Q: What is the target, and where does the design start?

A: The target is a Vibrio response regulator, possibly just one domain of it.

Target sequence: NKRTIMVVDDNESLRKFTAMLLEKQGFEVIQTEDGQQAISALDTNDIDLILMDIEMPVMDGVETSRRIRVSNKPYASVPIIAHTGDSSPVTLDKIGSSGMSDFIVKPADKNRLFDKIANWI

The starting design is a 70-residue minibinder: EEEEEEEEAEEELRELVERFESVLEDFAEFLRELAEEGPPEDLEEIVPDIAPAIASMAEQFVREIRAILQ

A model of the two together, with the target as the first chain:
């Protein structure tokens, strides 16, 4: 059965390229542009893992992860991998405290991306 | 102490270069497959995104180099 990964990123070009890499690996991909869209998609889809950009307008990845984790929804424990261009100690601390499962620093080649995903699904 | 810090920076640069090379190879592989199998069904939607995706990757690479060398 194909696994479904949600890619949450406001950068349309990078989001589409990332989705394409994942689809070629055999995943089904749901693309969303911000945290609110991500939560709406979780409510209506079975999603096995979230690749979550941190810096997004409307609702950023840290707040999104927090809301997912405190929900009483079946998806509250879904693996969330932060997809961040900022590896500063402050950002890494926010990633950890928001309940994200792991992180990967942008840009990431497909093998590193697939290895991270494999650790969680 | 200074030698230790230099070795750490050299390791970081080596890892960053390897990562960037791998990202470029992903893109090159995509382009080779496109040339061999023909364009994806919605080529006009995909082609305009290619250059900005490369540019975004290159900009991030430059930022990381600057952070290491600061």
């Amino acid at each position: 059965n194909k696994r479904t990964i949600m890619v949450v990123d406001d950068n349309e070009s990078l989001r589409k390229f990332t989705a394409m890499l994942l689809e070629k690996q055999g995943f089904e991909v749901i693309q969303t542009e911000d945290g609110q869209q991500a939560i709406s998609a979780l409510d209506t889809n079975d999603i096995d893992l979230i690749l979550m950009d941190i810096e997004m307008p409307v609702m950023d990845g840290v707040e999104t992860s927090r809301r997912i984790r405190v929900s009483n929804k079946p998806y509250a424990s879904v693996p969330i991998i932060a997809h961040t261009g900022d590896s500063s100690p402050v950002t890494l601390d926010k990633i950890g405290s928001s309940g994200m499962s792991d992180f990967i620093v942008k840009p990431a080649d497909k093998n590193r991306l697939f290895d991270k995903i494999a650790n969680w699904i | 102490e200074e030698e230790e810090e230099e070795e750490e920076a050299e390791e970081e640069l080596r890892e960053l270069v390897e990562r960037f090379e791998s990202v470029l190879e992903d893109f090159a592989e995509f382009l080779r497959e496109l040339a061999e199998e023909g364009p994806p069904e919605d080529l006009e939607e995909i082609v305009p995104d290619i250059a900005p995706a490369i540019a975004s990757m290159a900009e991030q690479f430059v930022r990381e180099i600057r952070a290491i060398l600061q």

Structures and outcomes here are computed, with changes in binding judged by a prediction model's rating of the interface rather than by experiment.

Q: How does the binder sit?

A: Two helices meet the target. On the first, V23 rests on the target's P107–D109 loop, F27 and F30 cover target F17, and E29 and E33 form salt bridges with target K110 and K24. On the second, D49 pairs with target K16, M57 lies against target L14 and P107, and Q60 hydrogen-bonds to the backbone of target G85.

Q: What does R19Y+S22A+E45I do to this binder?

A: Predicted affinity falls, so the start remains the current lead. R19 had leaned on target R112 and S22 on target D109, while E45 only grazed target K16. The variant has no reliable pose, leaving the cause unclear.

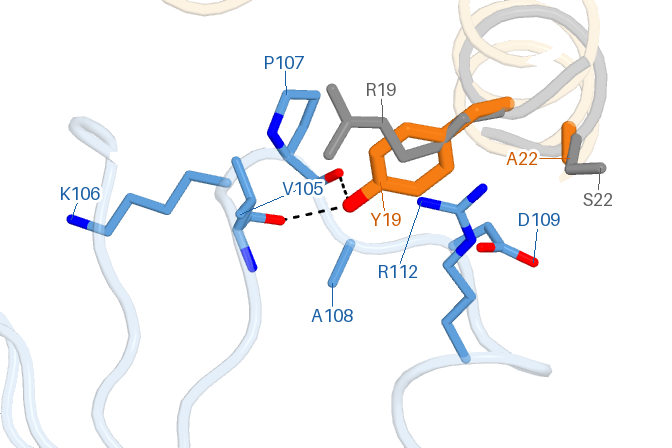
R19Y+S22A near target D109 and R112, with old side chains gray, new ones orange and target residues blue. Here and below, any dashes link polar atoms that lie close in one sampled model; the discussion ignores those that don't recur across predictions.

Q: And R19L+D26N+E29N?

A: It is inferior by the score, and its placement is uncertain. D26 had hydrogen-bonded to target K110's backbone while E29 paired with its side chain. Removing both negative charges beside that lysine may hurt, though R19 changes too.

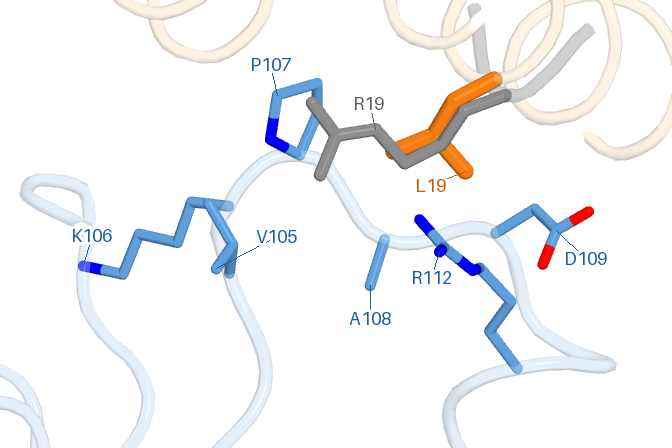
R19L beside the target's V105–D109 stretch and R112.

Q: How about R19Y+E64Q?

A: Predicted affinity holds about level, and neither swap is kept. Y19 still touches target R112, adding contact with D109 and a hydrogen bond to P107's backbone. Q64 finds no steady partner. Losing the salt bridges to target K110 and K16 may offset the gains.

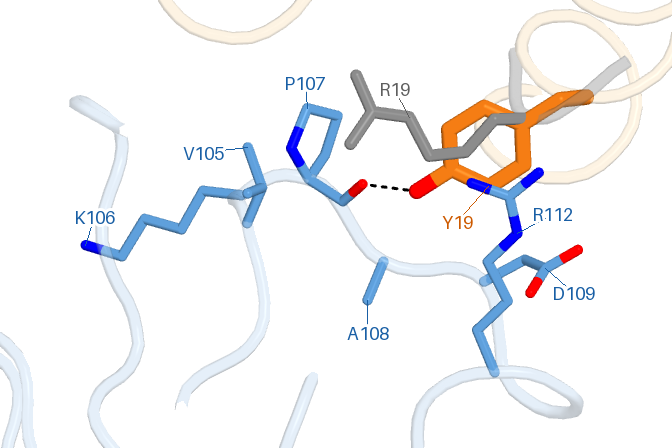
R19Y with target P107, D109 and R112.

Q: What about F27M?

A: It is superior by the score and becomes the current lead. Both side chains pack against target F17, so the contacts do not explain the gain. Flexible methionine may fit around that ring more easily than a rigid phenylalanine.

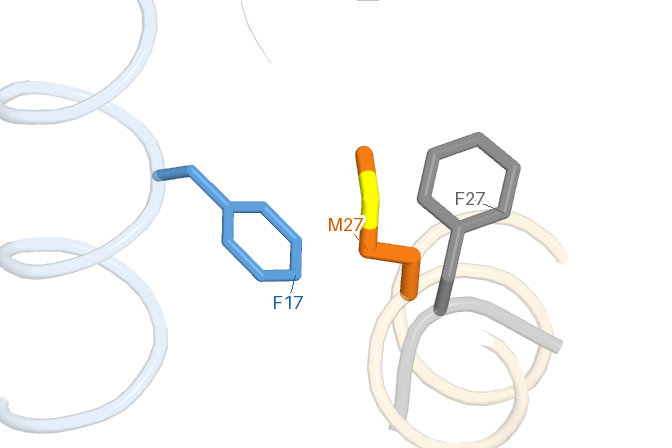
F27M next to target F17.

Q: What comes of R19Y+D26W+S56T+R63L?

A: Predicted affinity falls sharply, and no dependable pose emerges. In the current lead, R19, D26 and S56 hydrogen-bond to target P107, K110 and N11 respectively, while R63 skims target G85. Tryptophan may be too bulky at 26, but four swaps share the blame.

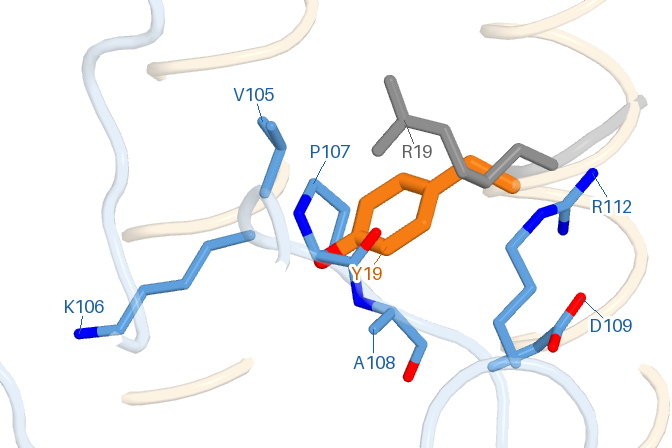
R19Y near target P107 and R112, with the variant overlaid on the earlier pose.

Q: And P52A+E64Q?

A: Predicted affinity rises, and both swaps are carried forward. Unlike proline, alanine has a backbone NH, and A52 makes a backbone hydrogen bond to target S13, which P52 only brushed. Q64 goes from marginal contact to resting on target G85 and bonding to K106's backbone. Either could help, though E64Q brought no net gain alongside R19Y.

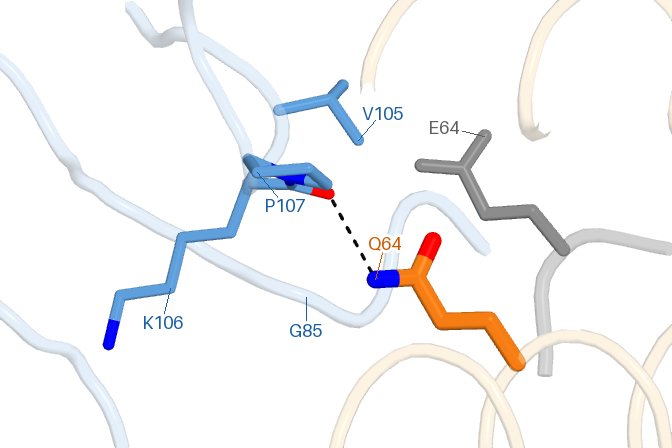
E64Q beside target G85 and K106.

Q: How does R19F+I46V+A53S+Q60W fare?

A: It is far inferior by the score. These positions had touched the target across the site: R19 at V105 and P107, I46 at M20, A53 at S13 and Q60 at K106. Without a trustworthy pose, no single cause stands out.

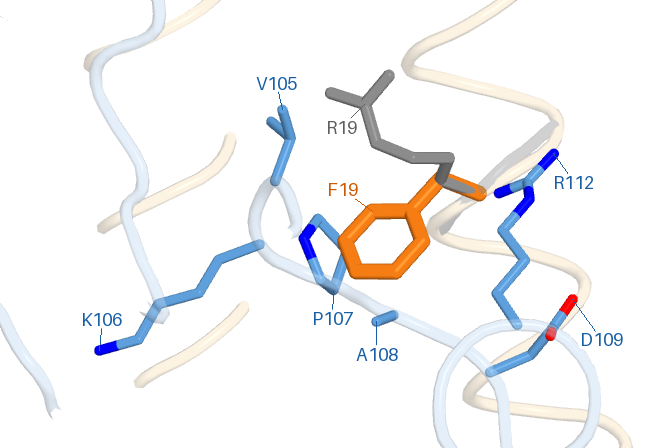
R19F near target V105, P107 and R112, with the variant superimposed on the earlier pose.

Q: What about L16Y+F30Y+D49E?

A: The score hardly moves, so the current lead stays. Y16 packs more fully on target P107, and Y30 keeps phenylalanine's contacts with target F17, M20 and K24. The longer E49 forms a salt bridge with target K16. However, the hydrogen bonds from A52 and Q64 disappear, perhaps cancelling the benefit.

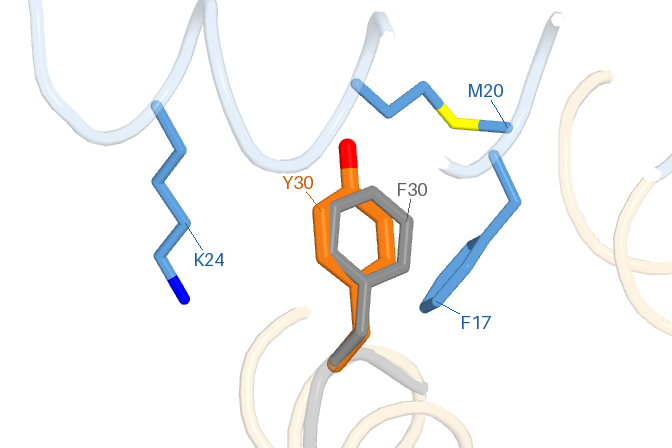
F30Y against target F17, M20 and K24.

Q: And L16D+R19K+A53V?

A: Predicted affinity falls. D16 loses leucine's slight touch on target P107, and K19 gives up target V105 and P107 while staying near the like-charged R112. V53 moves from target S13 to L14 and P107. The binder shifts, and E29's salt bridge to target K110 passes to D26.

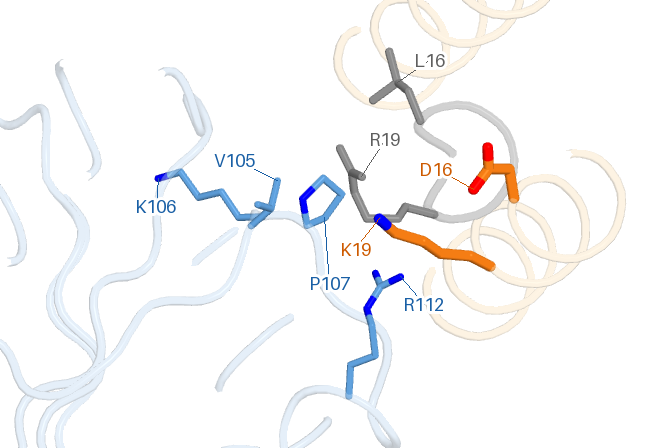
R19K+L16D near target V105, P107 and R112.

Q: What does D49Y do?

A: This variant is inferior by the score. Aspartate only grazed target S13 and K16, whereas tyrosine lies against E12 and K16. A52's hydrogen bond is lost, and a neutral ring may suit the lysine less than an acid does.

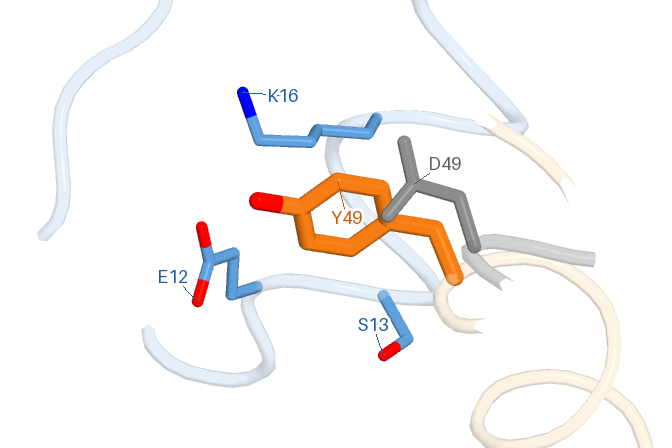
D49Y with target E12, S13 and K16.

Q: How about D26E+F30L+A53I?

A: Predicted affinity falls steeply. Each position keeps its target partners: D109 and K110 for 26, F17, M20 and K24 for 30, and S13 for 53. E29's salt bridge and A52's hydrogen bond vanish, possibly because branched I53 crowds the interface, but the contacts hardly explain so large a drop.

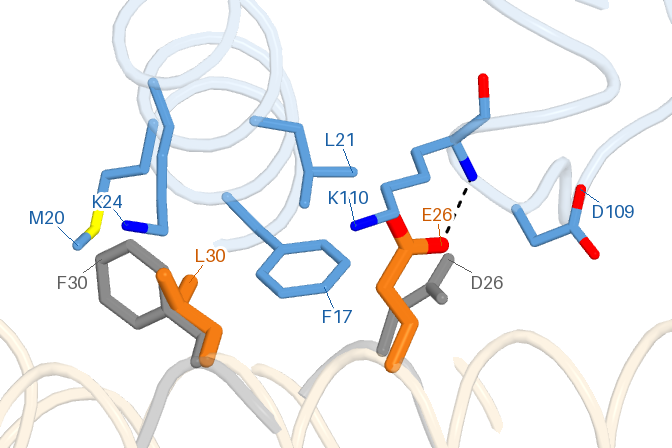
D26E+F30L near target F17, M20, K24, D109 and K110.

Q: And Q60W by itself?

A: By the score, it is inferior. Glutamine rested on target K106, and tryptophan spreads onto G85 and P107 too. Yet the hydrogen bonds from A52 and Q64 go, as does R19's contact with target V105, suggesting that the large ring displaces its neighbours.

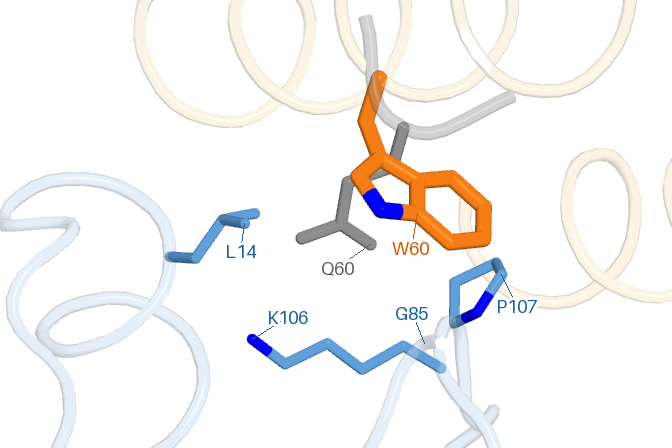
Q60W beside target G85, K106 and P107.

Q: What happens with D49R+A52S+A53S+Q64N?

A: Predicted affinity falls a long way, and the pose is unresolved. R49 would put a positive charge near target K16, the serines replace helix-favouring alanines at target S13, and the shorter N64 might not reach target K106. Any of these could contribute.

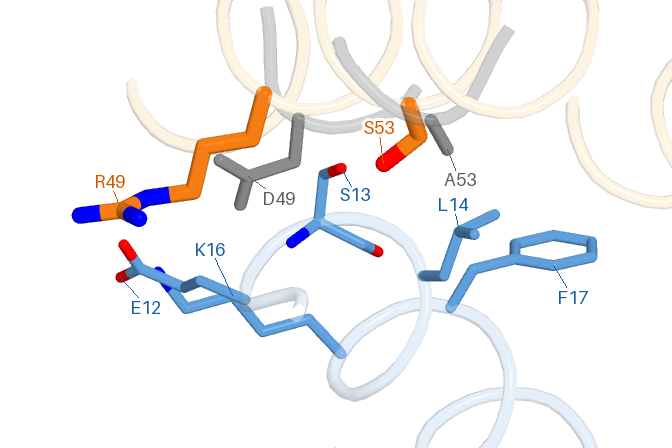
A53S+D49R near target S13 and K16, with the variant placed on the earlier pose.

Q: What about F30M?

A: Predicted affinity rises, making this the current lead. Methionine keeps the contacts with target F17 and M20 but lets go of K24. Elsewhere, binder F20 meets target P107, and D26 eases away from the like-charged target D109. A small adjustment in fit may be responsible.

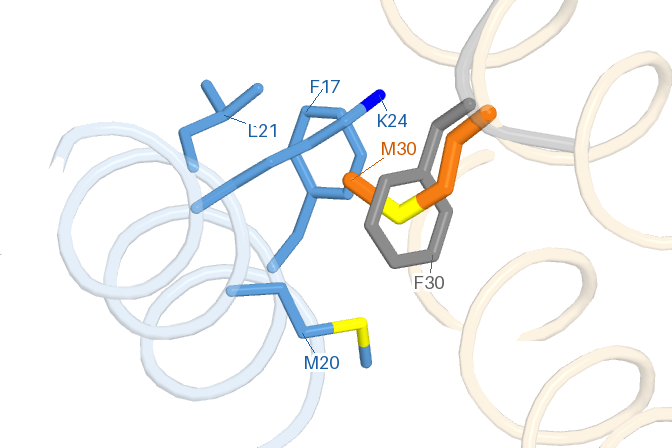
F30M against target F17, M20 and K24.

Q: And S22A+S56A+M57L?

A: The variant is superior by the score, and all three swaps stay. A22 and A56 still rest on target D109 and L14, without the serines' hydrogen bonds to target D109, N11 and S13. L57 packs on target L14 and P107, where methionine had come to barely reach L14, and A53 gains target F17. Nonpolar packing seems to outweigh the lost bonds, including A52's.

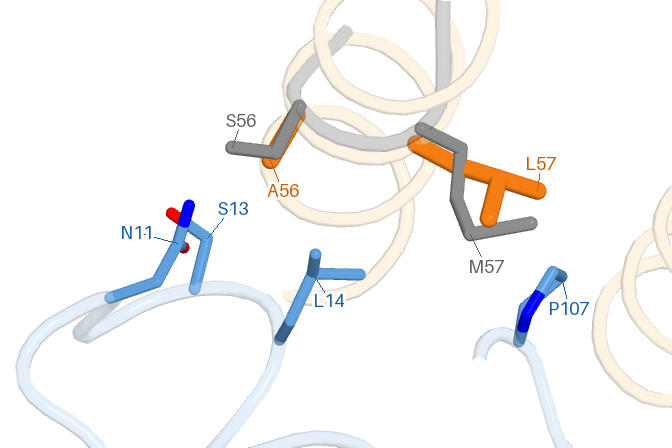
S56A+M57L with target N11, S13, L14 and P107.

Q: How does F20T+A28V+M30Y+I65T do?

A: Predicted affinity rises, and this becomes the current lead. Y30 covers target F17 and M20 and adds K24, while the smaller T20 nearly loses target P107. Positions 28 and 65 have no steady target contact before or after. I50 takes over from I46 and D49 against target M20. Tyrosine cannot take sole credit, especially as the earlier variant containing it came out level.

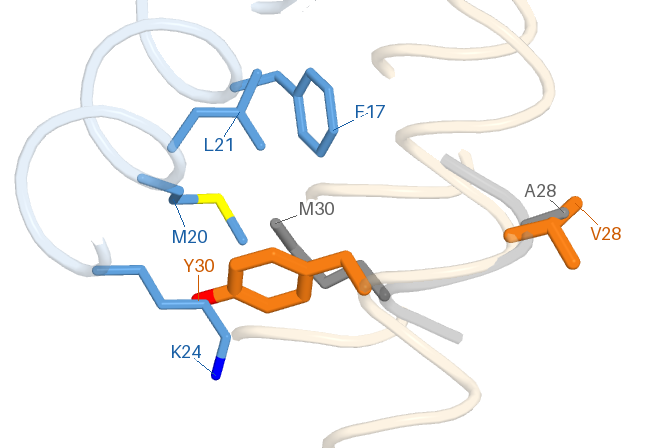
M30Y+A28V, with target F17, M20 and K24.

Q: What about L43A?

A: Predicted affinity is essentially unchanged, and the swap is dropped. Neither side chain makes lasting contact with the target, which fits that result.

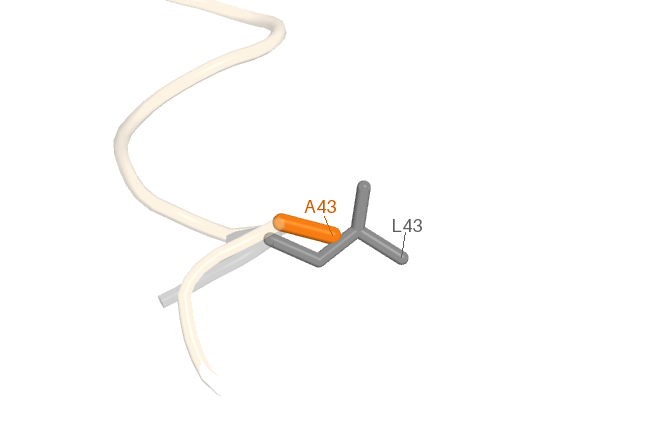
L43A, with no target residue near enough to draw.

Q: And E33D+E44R?

A: It ties by the score and is not adopted. The shorter D33 keeps the salt bridge to target K24 but loses the packing against it, suggesting that charge matters more than length here. Position 44 has no steady target partner either way.

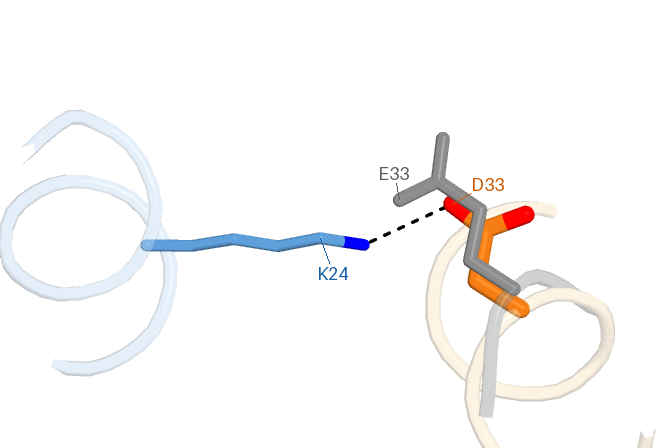
E33D beside target K24.

Q: Which design is best overall?

A: The one reached with F20T+A28V+M30Y+I65T, which is far superior to the start by the score and has a confidently predicted interface.

Final sequence: EEEEEEEEAEEELRELVERTEAVLEDMVEYLRELAEEGPPEDLEEIVPDIAAAIAALAEQFVRQTRAILQ

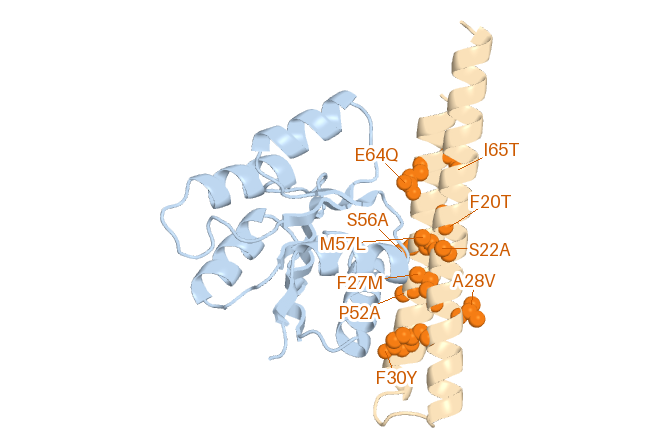
The final complex, with the target pale blue, the binder pale orange and side chains that differ from the start as orange spheres.

Q: So what does this target want from a binder?

A: The predictions favour a nonpolar centre. Binder M27, Y30, I50 and A53 cover the target's F17 and M20 patch, with methionine also suiting position 30. V23 and L57 meet target P107, while small A22 and A56 rest on target D109 and L14.

Around that centre, they favour acids facing the target's lysines: D26 and E29 at K110, and E33 and E37 at K24. Binder R19 and Q64 supply hydrogen bonds to the backbone of target K106. No variant replacing R19 comes out ahead, although it never changes alone.

The clearest things to avoid are tyrosine at 49 and tryptophan at 60, each of which lowers predicted affinity by itself despite added contact. Replacing A53 with serine, valine or isoleucine also looks risky, though that evidence comes only from combined swaps.